Interviewer: How does a binder cover a greasy patch that has charged side chains along its edge? That is the problem this site on methylglyoxal synthase poses.

The target sequence: MTVKKIALVAHDRMKKELIEWIKKHQNLLKHHELYATGSTGQAIEKTLNVTVTKMESGPLGGDLQLGAKIVNKEIDILIFFWDPLEAQPHDPDVRALLRIAVVWNLPVACNASTADYLLTSPLFDSDYHPETPDYEAYRNRII

The starting minibinder: NSKEEFIKILKEQIEEKIEILEEMLEEYDDDYFKEYREYLEEYKKQYEKVIKENNEALFFFLLFKVEELIIMFKEDIAKFEEEKNQ

In silico complex, binder last:
């Protein structure tokens, strides 16, 4: 079993659904590195007997820190339950986070069923890492 | 070195796009767009902190955020103008 670095994010209305999903899988998830925003991370730790690395809610903001971790290839899977009652994401932070995840070819689940597929995949148990863009080549091209 | 040069480029890009947003907010000074001022002010505060950290990945992702804000603002301007003509 390879330890995965799993980011857990939810909009306020979706926090209950995320926590219920984590509770369903807690025996598996407790063996992995879990990352969350401050309030979401605190709620997870109150409900579950797991340790969560909490992104600071201070001046840098949790999304900025998470985005930087994705750029640095420090996140393996993003579980992000955003509010489905908006016609589309109107939050630029959400749009930026989803776009960087797509660019970095990061596995993303935005609902419980997709997240279930990710956790039950043989790839989850393996040392599988999707191909990511060559950031160094990009940086050198721009300079 | 190349990392220092890339950070310089990222800073220039962020500052340029912040200036674009300021110009857009001056042109579209309507309550319809008040959220964009709020996001921009938050991002400017984040930029000050990112400068202190001097961390390339933070600059890079902040640029992604500022770019999305511009795109969203342009989309909402188009909606605003369309509704105004109906």
């Amino acid at each position: 079993m390879t330890v995965k670095k799993i980011a857990l994010v939810a909009h306020d209305r979706m926090k209950k659904e995320l926590i219920e999903w984590i509770k369903k899988h807690q025996n598996l998830l407790k063996h992995h590195e879990l990352y969350a925003t401050g309030s979401t991370g605190q709620a997870i730790e109150k409900t579950l007997n797991v340790t969560v690395t909490k992104m600071e809610s201070g001046p840098l903001g949790g999304d900025l820190q998470l985005g930087a971790k994705i750029v640095n290839k420090e996140i393996d899977i993003l579980i992000f339950f955003w509010d489905p009652l908006e016609a589309q994401p109107h939050d630029p932070d959400v749009r930026a986070l989803l776009r960087i995840a797509v660019v970095w070819n990061l596995p993303v689940a935005c609902n419980a069923s997709t997240a279930d597929y990710l956790l039950t995949s043989p790839l989850f148990d393996s040392d599988y890492h999707p191909e990511t863009p060559d950031y160094e080549a990009y940086r050198n091209r721009i300079i | 070195n190349s990392k220092e040069e890339f950070i310089k480029i990222l800073k220039e890009q962020i500052e340029e796009k912040i200036e674009i947003l300021e110009e857009m907010l001056e042109e579209y000074d309507d309550d319809y767009f008040k959220e964009y001022r709020e996001y921009l002010e938050e991002y400017k505060k984040q930029y000050e902190k990112v400068i202190k950290e001097n961390n390339e990945a933070l600059f890079f992702f902040l640029l992604f955020k500022v770019e999305e804000l511009i795109i969203m603002f342009k989309e909402d301007i188009a909606k605003f103008e369309e509704e105004k003509n109906q």

Designer: It must fit leucine, isoleucine and aromatic surfaces while accommodating nearby aspartates and arginines. All structures and outcomes here are computed, not measured. Each candidate makes replacements in the binder and is compared with the reference, the best design so far.

Interviewer: Take phenylalanine 61 to leucine, phenylalanine 64 to tryptophan and glutamate 68 to methionine, all in helix 3. On the target, the first packs among Leu64, Leu97 and Ile100, the second against Arg99 and Ile100, and the third pairs with Arg95 and Arg99.

Designer: Predicted binding is sharply reduced, and the model cannot place the binder with confidence. Three central contacts change together, so none can be singled out.

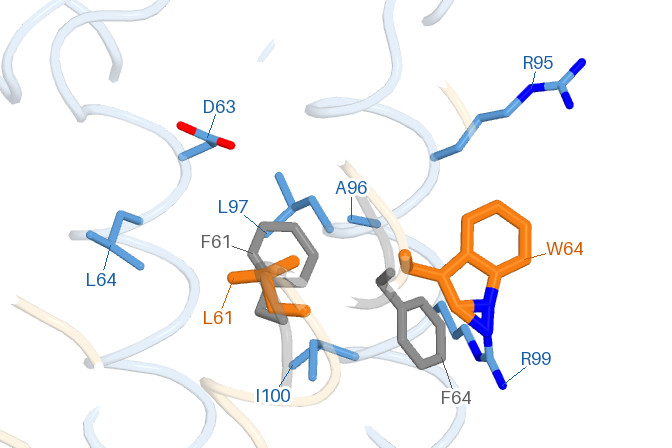
Phenylalanine 61 to leucine and phenylalanine 64 to tryptophan near target Leu64, Arg99 and Ile100, with old side chains gray, new ones orange and target residues blue. These views use one predicted model apiece and draw its polar contacts as dashes; the text counts only contacts that most of the models share.

Interviewer: What about phenylalanine 64 to aspartate, glutamate 67 to aspartate and leucine 69 to valine? Glu67 pairs with target Arg99, and Leu69 rests on target Pro92.

Designer: Predicted affinity falls steeply. Asp64 forms a salt bridge with target Arg99 but leaves Ile100, Asp67 makes no lasting contact, and Val69 keeps its proline contact. A new ion pair may be poor compensation for lost hydrophobic cover.

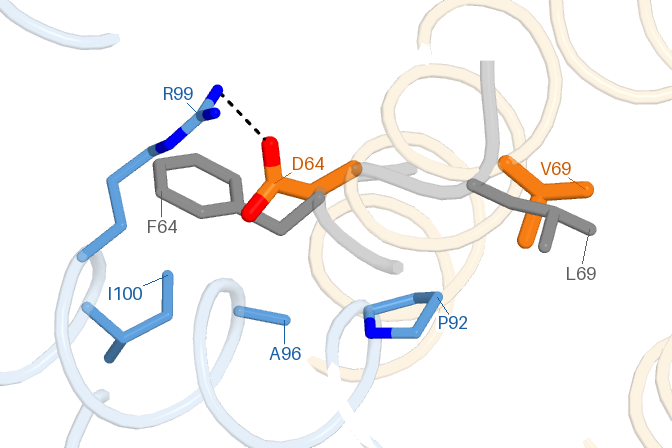
Phenylalanine 64 to aspartate and leucine 69 to valine, with target Pro92, Arg99 and Ile100.

Interviewer: And phenylalanine 60 to isoleucine, glutamate 67 to arginine and glutamate 68 to tyrosine? Phe60 touches target Val71, Ile100, Trp104, Tyr135 and Tyr138.

Designer: This underperforms badly in silico. Ile60 reaches only target Val71 and Ile142, Arg67 hydrogen-bonds to the Ile142 backbone, and Tyr68 lies against both arginines. Lost aromatic packing and lost salt bridges could both contribute.

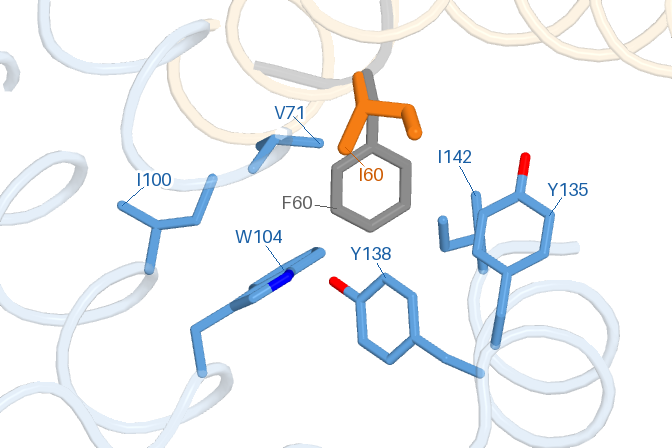
Phenylalanine 60 to isoleucine, with target Val71, Trp104, Tyr135 and Ile142.

Interviewer: Consider serine 2 to lysine, lysine 3 to glutamate and glutamine 46 to phenylalanine. Ser2 grazes the target's tail, Lys3 touches target Arg139, and Gln46, in helix 2, meets target Leu64.

Designer: Predicted binding is essentially unchanged. Lys2 reaches target Ile143, and Phe46 spreads over target Pro59, Leu60, Gly61 and Leu64. Glu3 loses contact and the binder's Glu67 loses its salt bridge, so gains and losses may cancel.

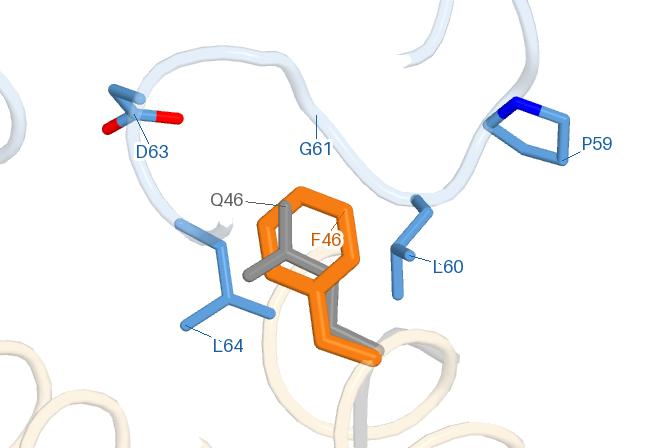
Glutamine 46 to phenylalanine, with target Pro59, Leu60 and Leu64.

Interviewer: How about lysine 49 to valine, methionine 72 to isoleucine and lysine 79 to glutamate? Respectively, they touch target Pro59 and Leu60, cover the target's His90 to Pro92 loop and Arg95, and brush target Gln88.

Designer: Predicted affinity holds about level. Val49 keeps both partners, Ile72 gives up only target Asp91, and Glu79 makes no stable contact. The main packing survives, which probably explains it.

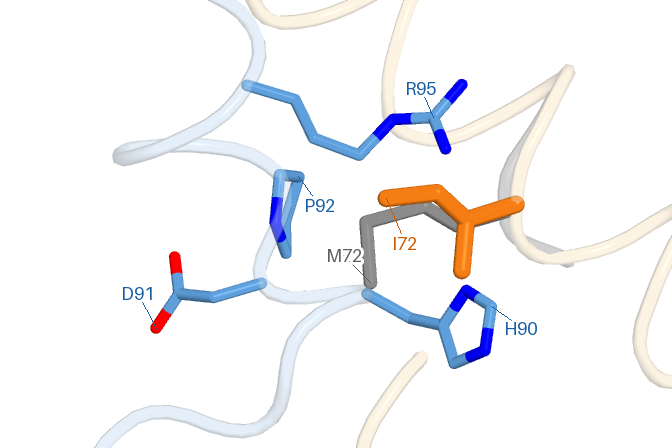
Methionine 72 to isoleucine, with target His90, Asp91, Pro92 and Arg95.

Interviewer: What of leucine 69 to tyrosine alone, where the leucine sits on target Pro92?

Designer: Predicted binding is reduced. Tyr69 hardly reaches the proline, suggesting that a large ring fits here less well than an aliphatic chain.

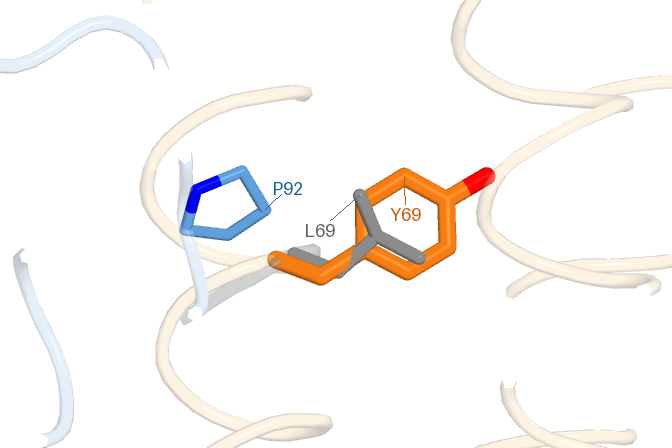
Leucine 69 to tyrosine beside target Pro92.

Interviewer: Take phenylalanine 60 to methionine, glutamate 67 to aspartate and leucine 69 to phenylalanine. The originals meet the target's aromatic cluster, Arg99 and Pro92.

Designer: The candidate underperforms in silico. Met60 keeps the target's two tyrosines and adds Ile142, but loses Val71, Ile100 and Trp104. Asp67 again finds no partner, and Phe69 only skims the proline, as tyrosine does. Any of these could matter.

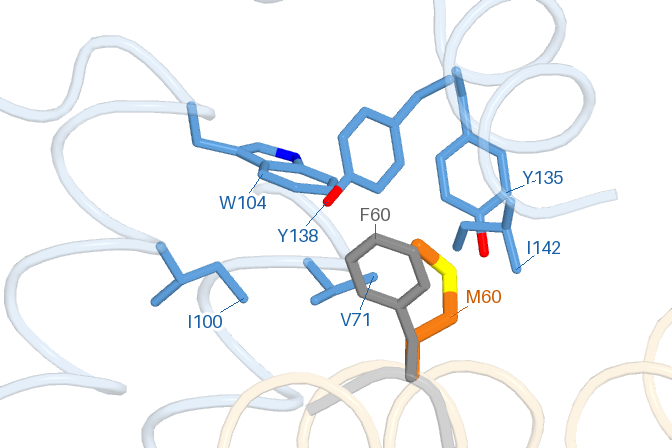
Phenylalanine 60 to methionine, with target Val71, Trp104, Tyr135 and Tyr138.

Interviewer: And phenylalanine 6 to leucine, in helix 1? The ring touches target Tyr135, Tyr138, Arg139, Ile142 and Ile143.

Designer: Predicted binding barely changes, although Leu6 retains only target Tyr135. The binder's Phe64 picks up target Tyr138, which may compensate, or these contacts may simply contribute little.

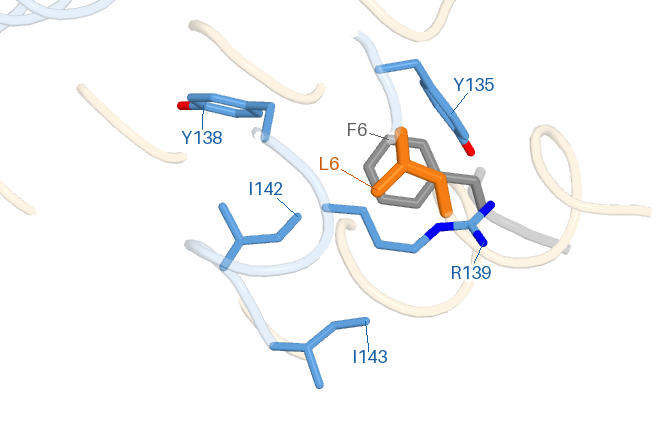
Phenylalanine 6 to leucine, with target Tyr135, Tyr138 and Ile142.

Interviewer: What about glutamate 68 to isoleucine? Besides its two salt bridges, the glutamate packs against target Pro92 and Ala96.

Designer: Predicted affinity stays about the same. Ile68 lies against target Arg95, Ala96 and Arg99. Arginine has a hydrocarbon stem, so nonpolar packing may substitute for charge pairing.

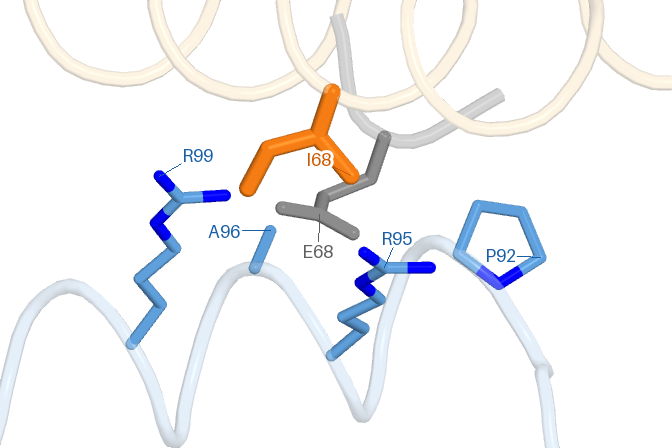
Glutamate 68 to isoleucine, with target Arg95, Ala96 and Arg99.

Interviewer: Consider lysine 49 to phenylalanine, glutamate 56 to glutamine and alanine 57 to methionine. Lys49 covers target Pro59 and Leu60, Glu56 bonds to target Tyr135 and Arg139, and Ala57 sits against target Ala68 and Val71.

Designer: Predicted affinity falls a long way. Phe49 keeps only target Leu60, Gln56 loses its hydrogen bond and salt bridge, and Met57 reaches target Val71, Trp104 and Tyr135. Helix 1 also sheds contacts. Crowding at the alanine's spot is one possible cause, the missing charge another.

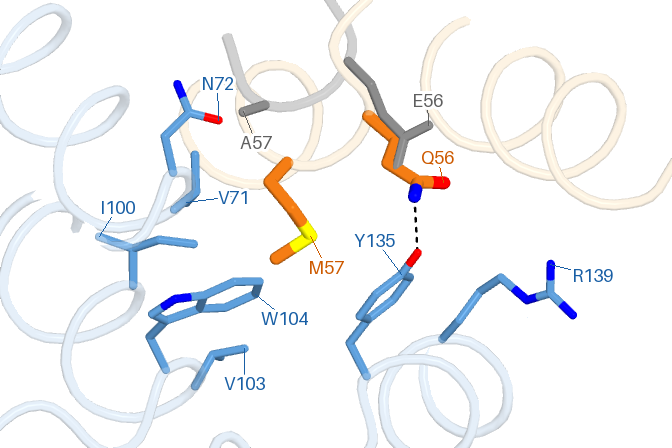
Alanine 57 to methionine and glutamate 56 to glutamine, with target Val71, Trp104, Tyr135 and Arg139.

Interviewer: And glutamate 5 to tyrosine, tyrosine 39 to serine and tyrosine 43 to phenylalanine? On the target, they touch Ile143, pack against Pro92 and hydrogen-bond to Asp93, respectively.

Designer: Predicted binding is greatly reduced. None of the new residues holds a contact. Serine is presumably too short and phenylalanine lacks the hydroxyl, but their separate costs are unknown.

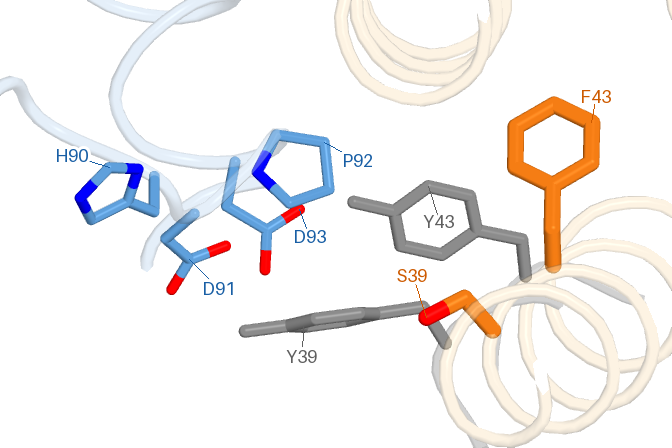
Tyrosine 39 to serine and tyrosine 43 to phenylalanine, with target Pro92 and Asp93.

Interviewer: What does serine 2 to lysine do by itself? The serine just brushes target Arg139 and Ile143.

Designer: It leaves predicted binding effectively unchanged. Lys2 packs against target Ile143, apparently too peripheral a contact to matter.

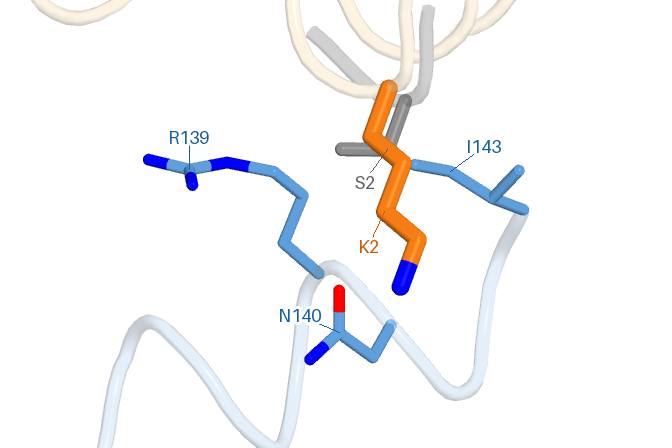
Serine 2 to lysine, with target Arg139 and Ile143.

Interviewer: And glutamate 68 to histidine, at the position bridging target Arg95 and Arg99?

Designer: It underperforms by a wide margin in silico. His68 touches target Pro92, Arg95 and Ala96 but not Arg99. Lost charge alone cannot explain this, since isoleucine is tolerated. The polar ring may offer neither an ion pair nor suitable packing against Arg99.

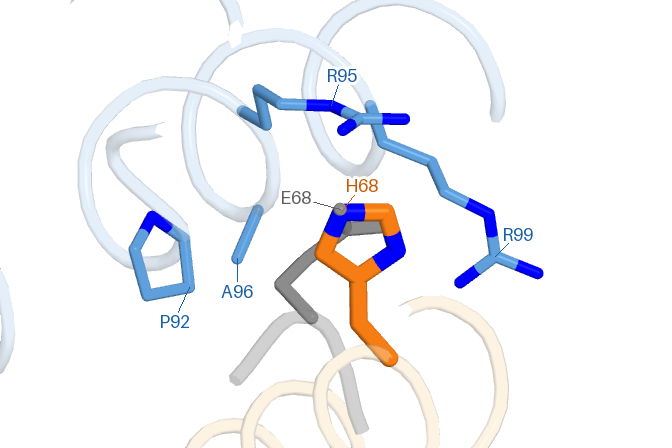
Glutamate 68 to histidine, with target Arg95, Ala96 and Arg99.

Interviewer: Take methionine 72 to valine. The methionine lies across target His90, Asp91, Pro92 and Arg95.

Designer: Predicted affinity rises, and this becomes the reference. Val72 touches only target His90 and Arg95, while the binder's Glu75 loses a salt bridge and Phe64 a backbone hydrogen bond. The contacts do not explain the gain. A shorter chain may sit more easily by the loop, although isoleucine, with other replacements, brings no benefit.

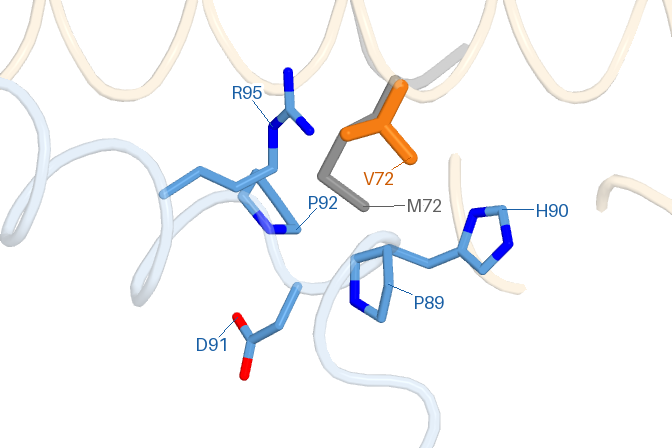
Methionine 72 to valine, with target His90, Pro92 and Arg95.

Interviewer: With Val72 in place, what about aspartate 76 to leucine? The aspartate scarcely meets target His90.

Designer: Predicted binding is about the same, so the aspartate stays. Leu76 has no lasting partner and probably lies outside the useful interface. The binder's Glu75 regains its salt bridge to target Arg95 without evident benefit.

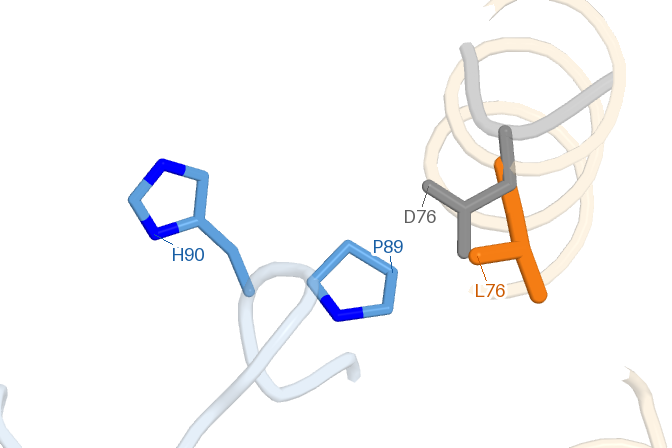
Aspartate 76 to leucine, with target Pro89 and His90.

Interviewer: And glutamate 42 to lysine, phenylalanine 64 to methionine and isoleucine 70 to valine? In the reference, Phe64 packs against target Arg99, Ile100 and Val103, while the other two make no steady contact.

Designer: This outperforms the reference in silico, and all three are kept. Lys42 forms a salt bridge with target Asp93, Met64 still covers target Arg99 and Ile100, and Val70 stays clear of the target. Glu42 sits near that aspartate in the starting design, so reversing the charge plausibly helps, but no candidate isolates it.

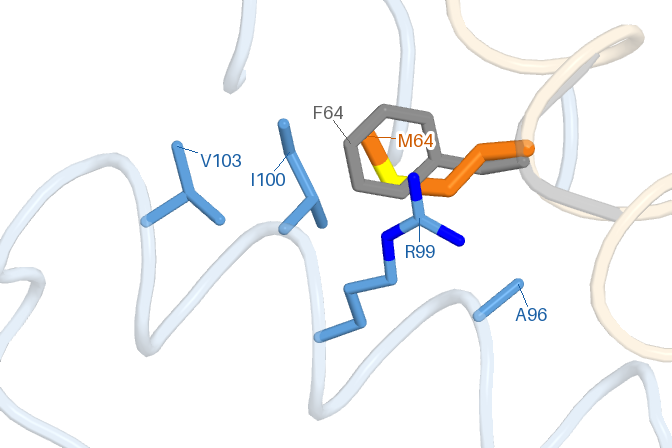
Phenylalanine 64 to methionine, with target Arg99, Ile100 and Val103.

Interviewer: Which design is best overall?

Designer: That one, carrying Lys42, Met64, Val70 and Val72. Predicted binding is improved over the start, and the modelled interface is confident.

Its sequence: NSKEEFIKILKEQIEEKIEILEEMLEEYDDDYFKEYREYLEKYKKQYEKVIKENNEALFFFLLMKVEELVIVFKEDIAKFEEEKNQ

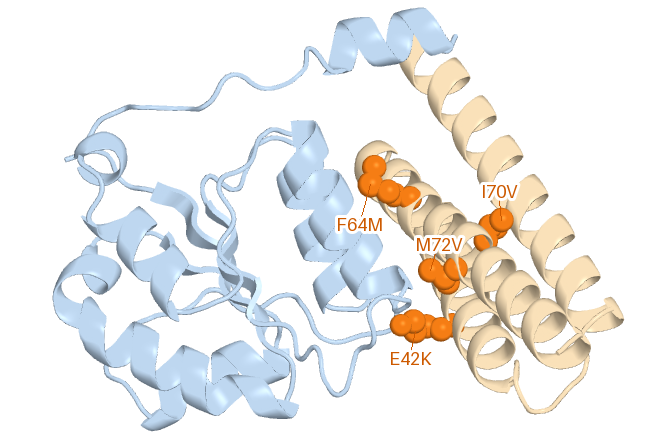
The final complex, with the target pale blue, the binder pale orange and side chains that differ from the start as orange spheres.

Interviewer: So what does this target want from a binder?

Designer: The predictions favor a hydrophobic center on helix 3: binder Phe60 against target Val71, Trp104 and Tyr135, Phe61 among target Leu64, Leu97 and Ile100, and a nonpolar residue at binder position 64. Around it, they favor complementary polar groups: binder Lys42, Tyr43 and Lys65 at target Asp93, and binder Glu56 at target Arg139. Much of this rests on retained contacts and combined replacements.

Single replacements give firmer guidance. Binder position 68 takes glutamate or isoleucine, 69 prefers leucine to tyrosine, and 72 prefers valine to methionine. Avoid histidine at 68 and aromatic rings at 69, and be wary of charge at 64, bulk at 57 or losing the tyrosines at 39 and 43. Extra contacts at the rim bring little predicted gain.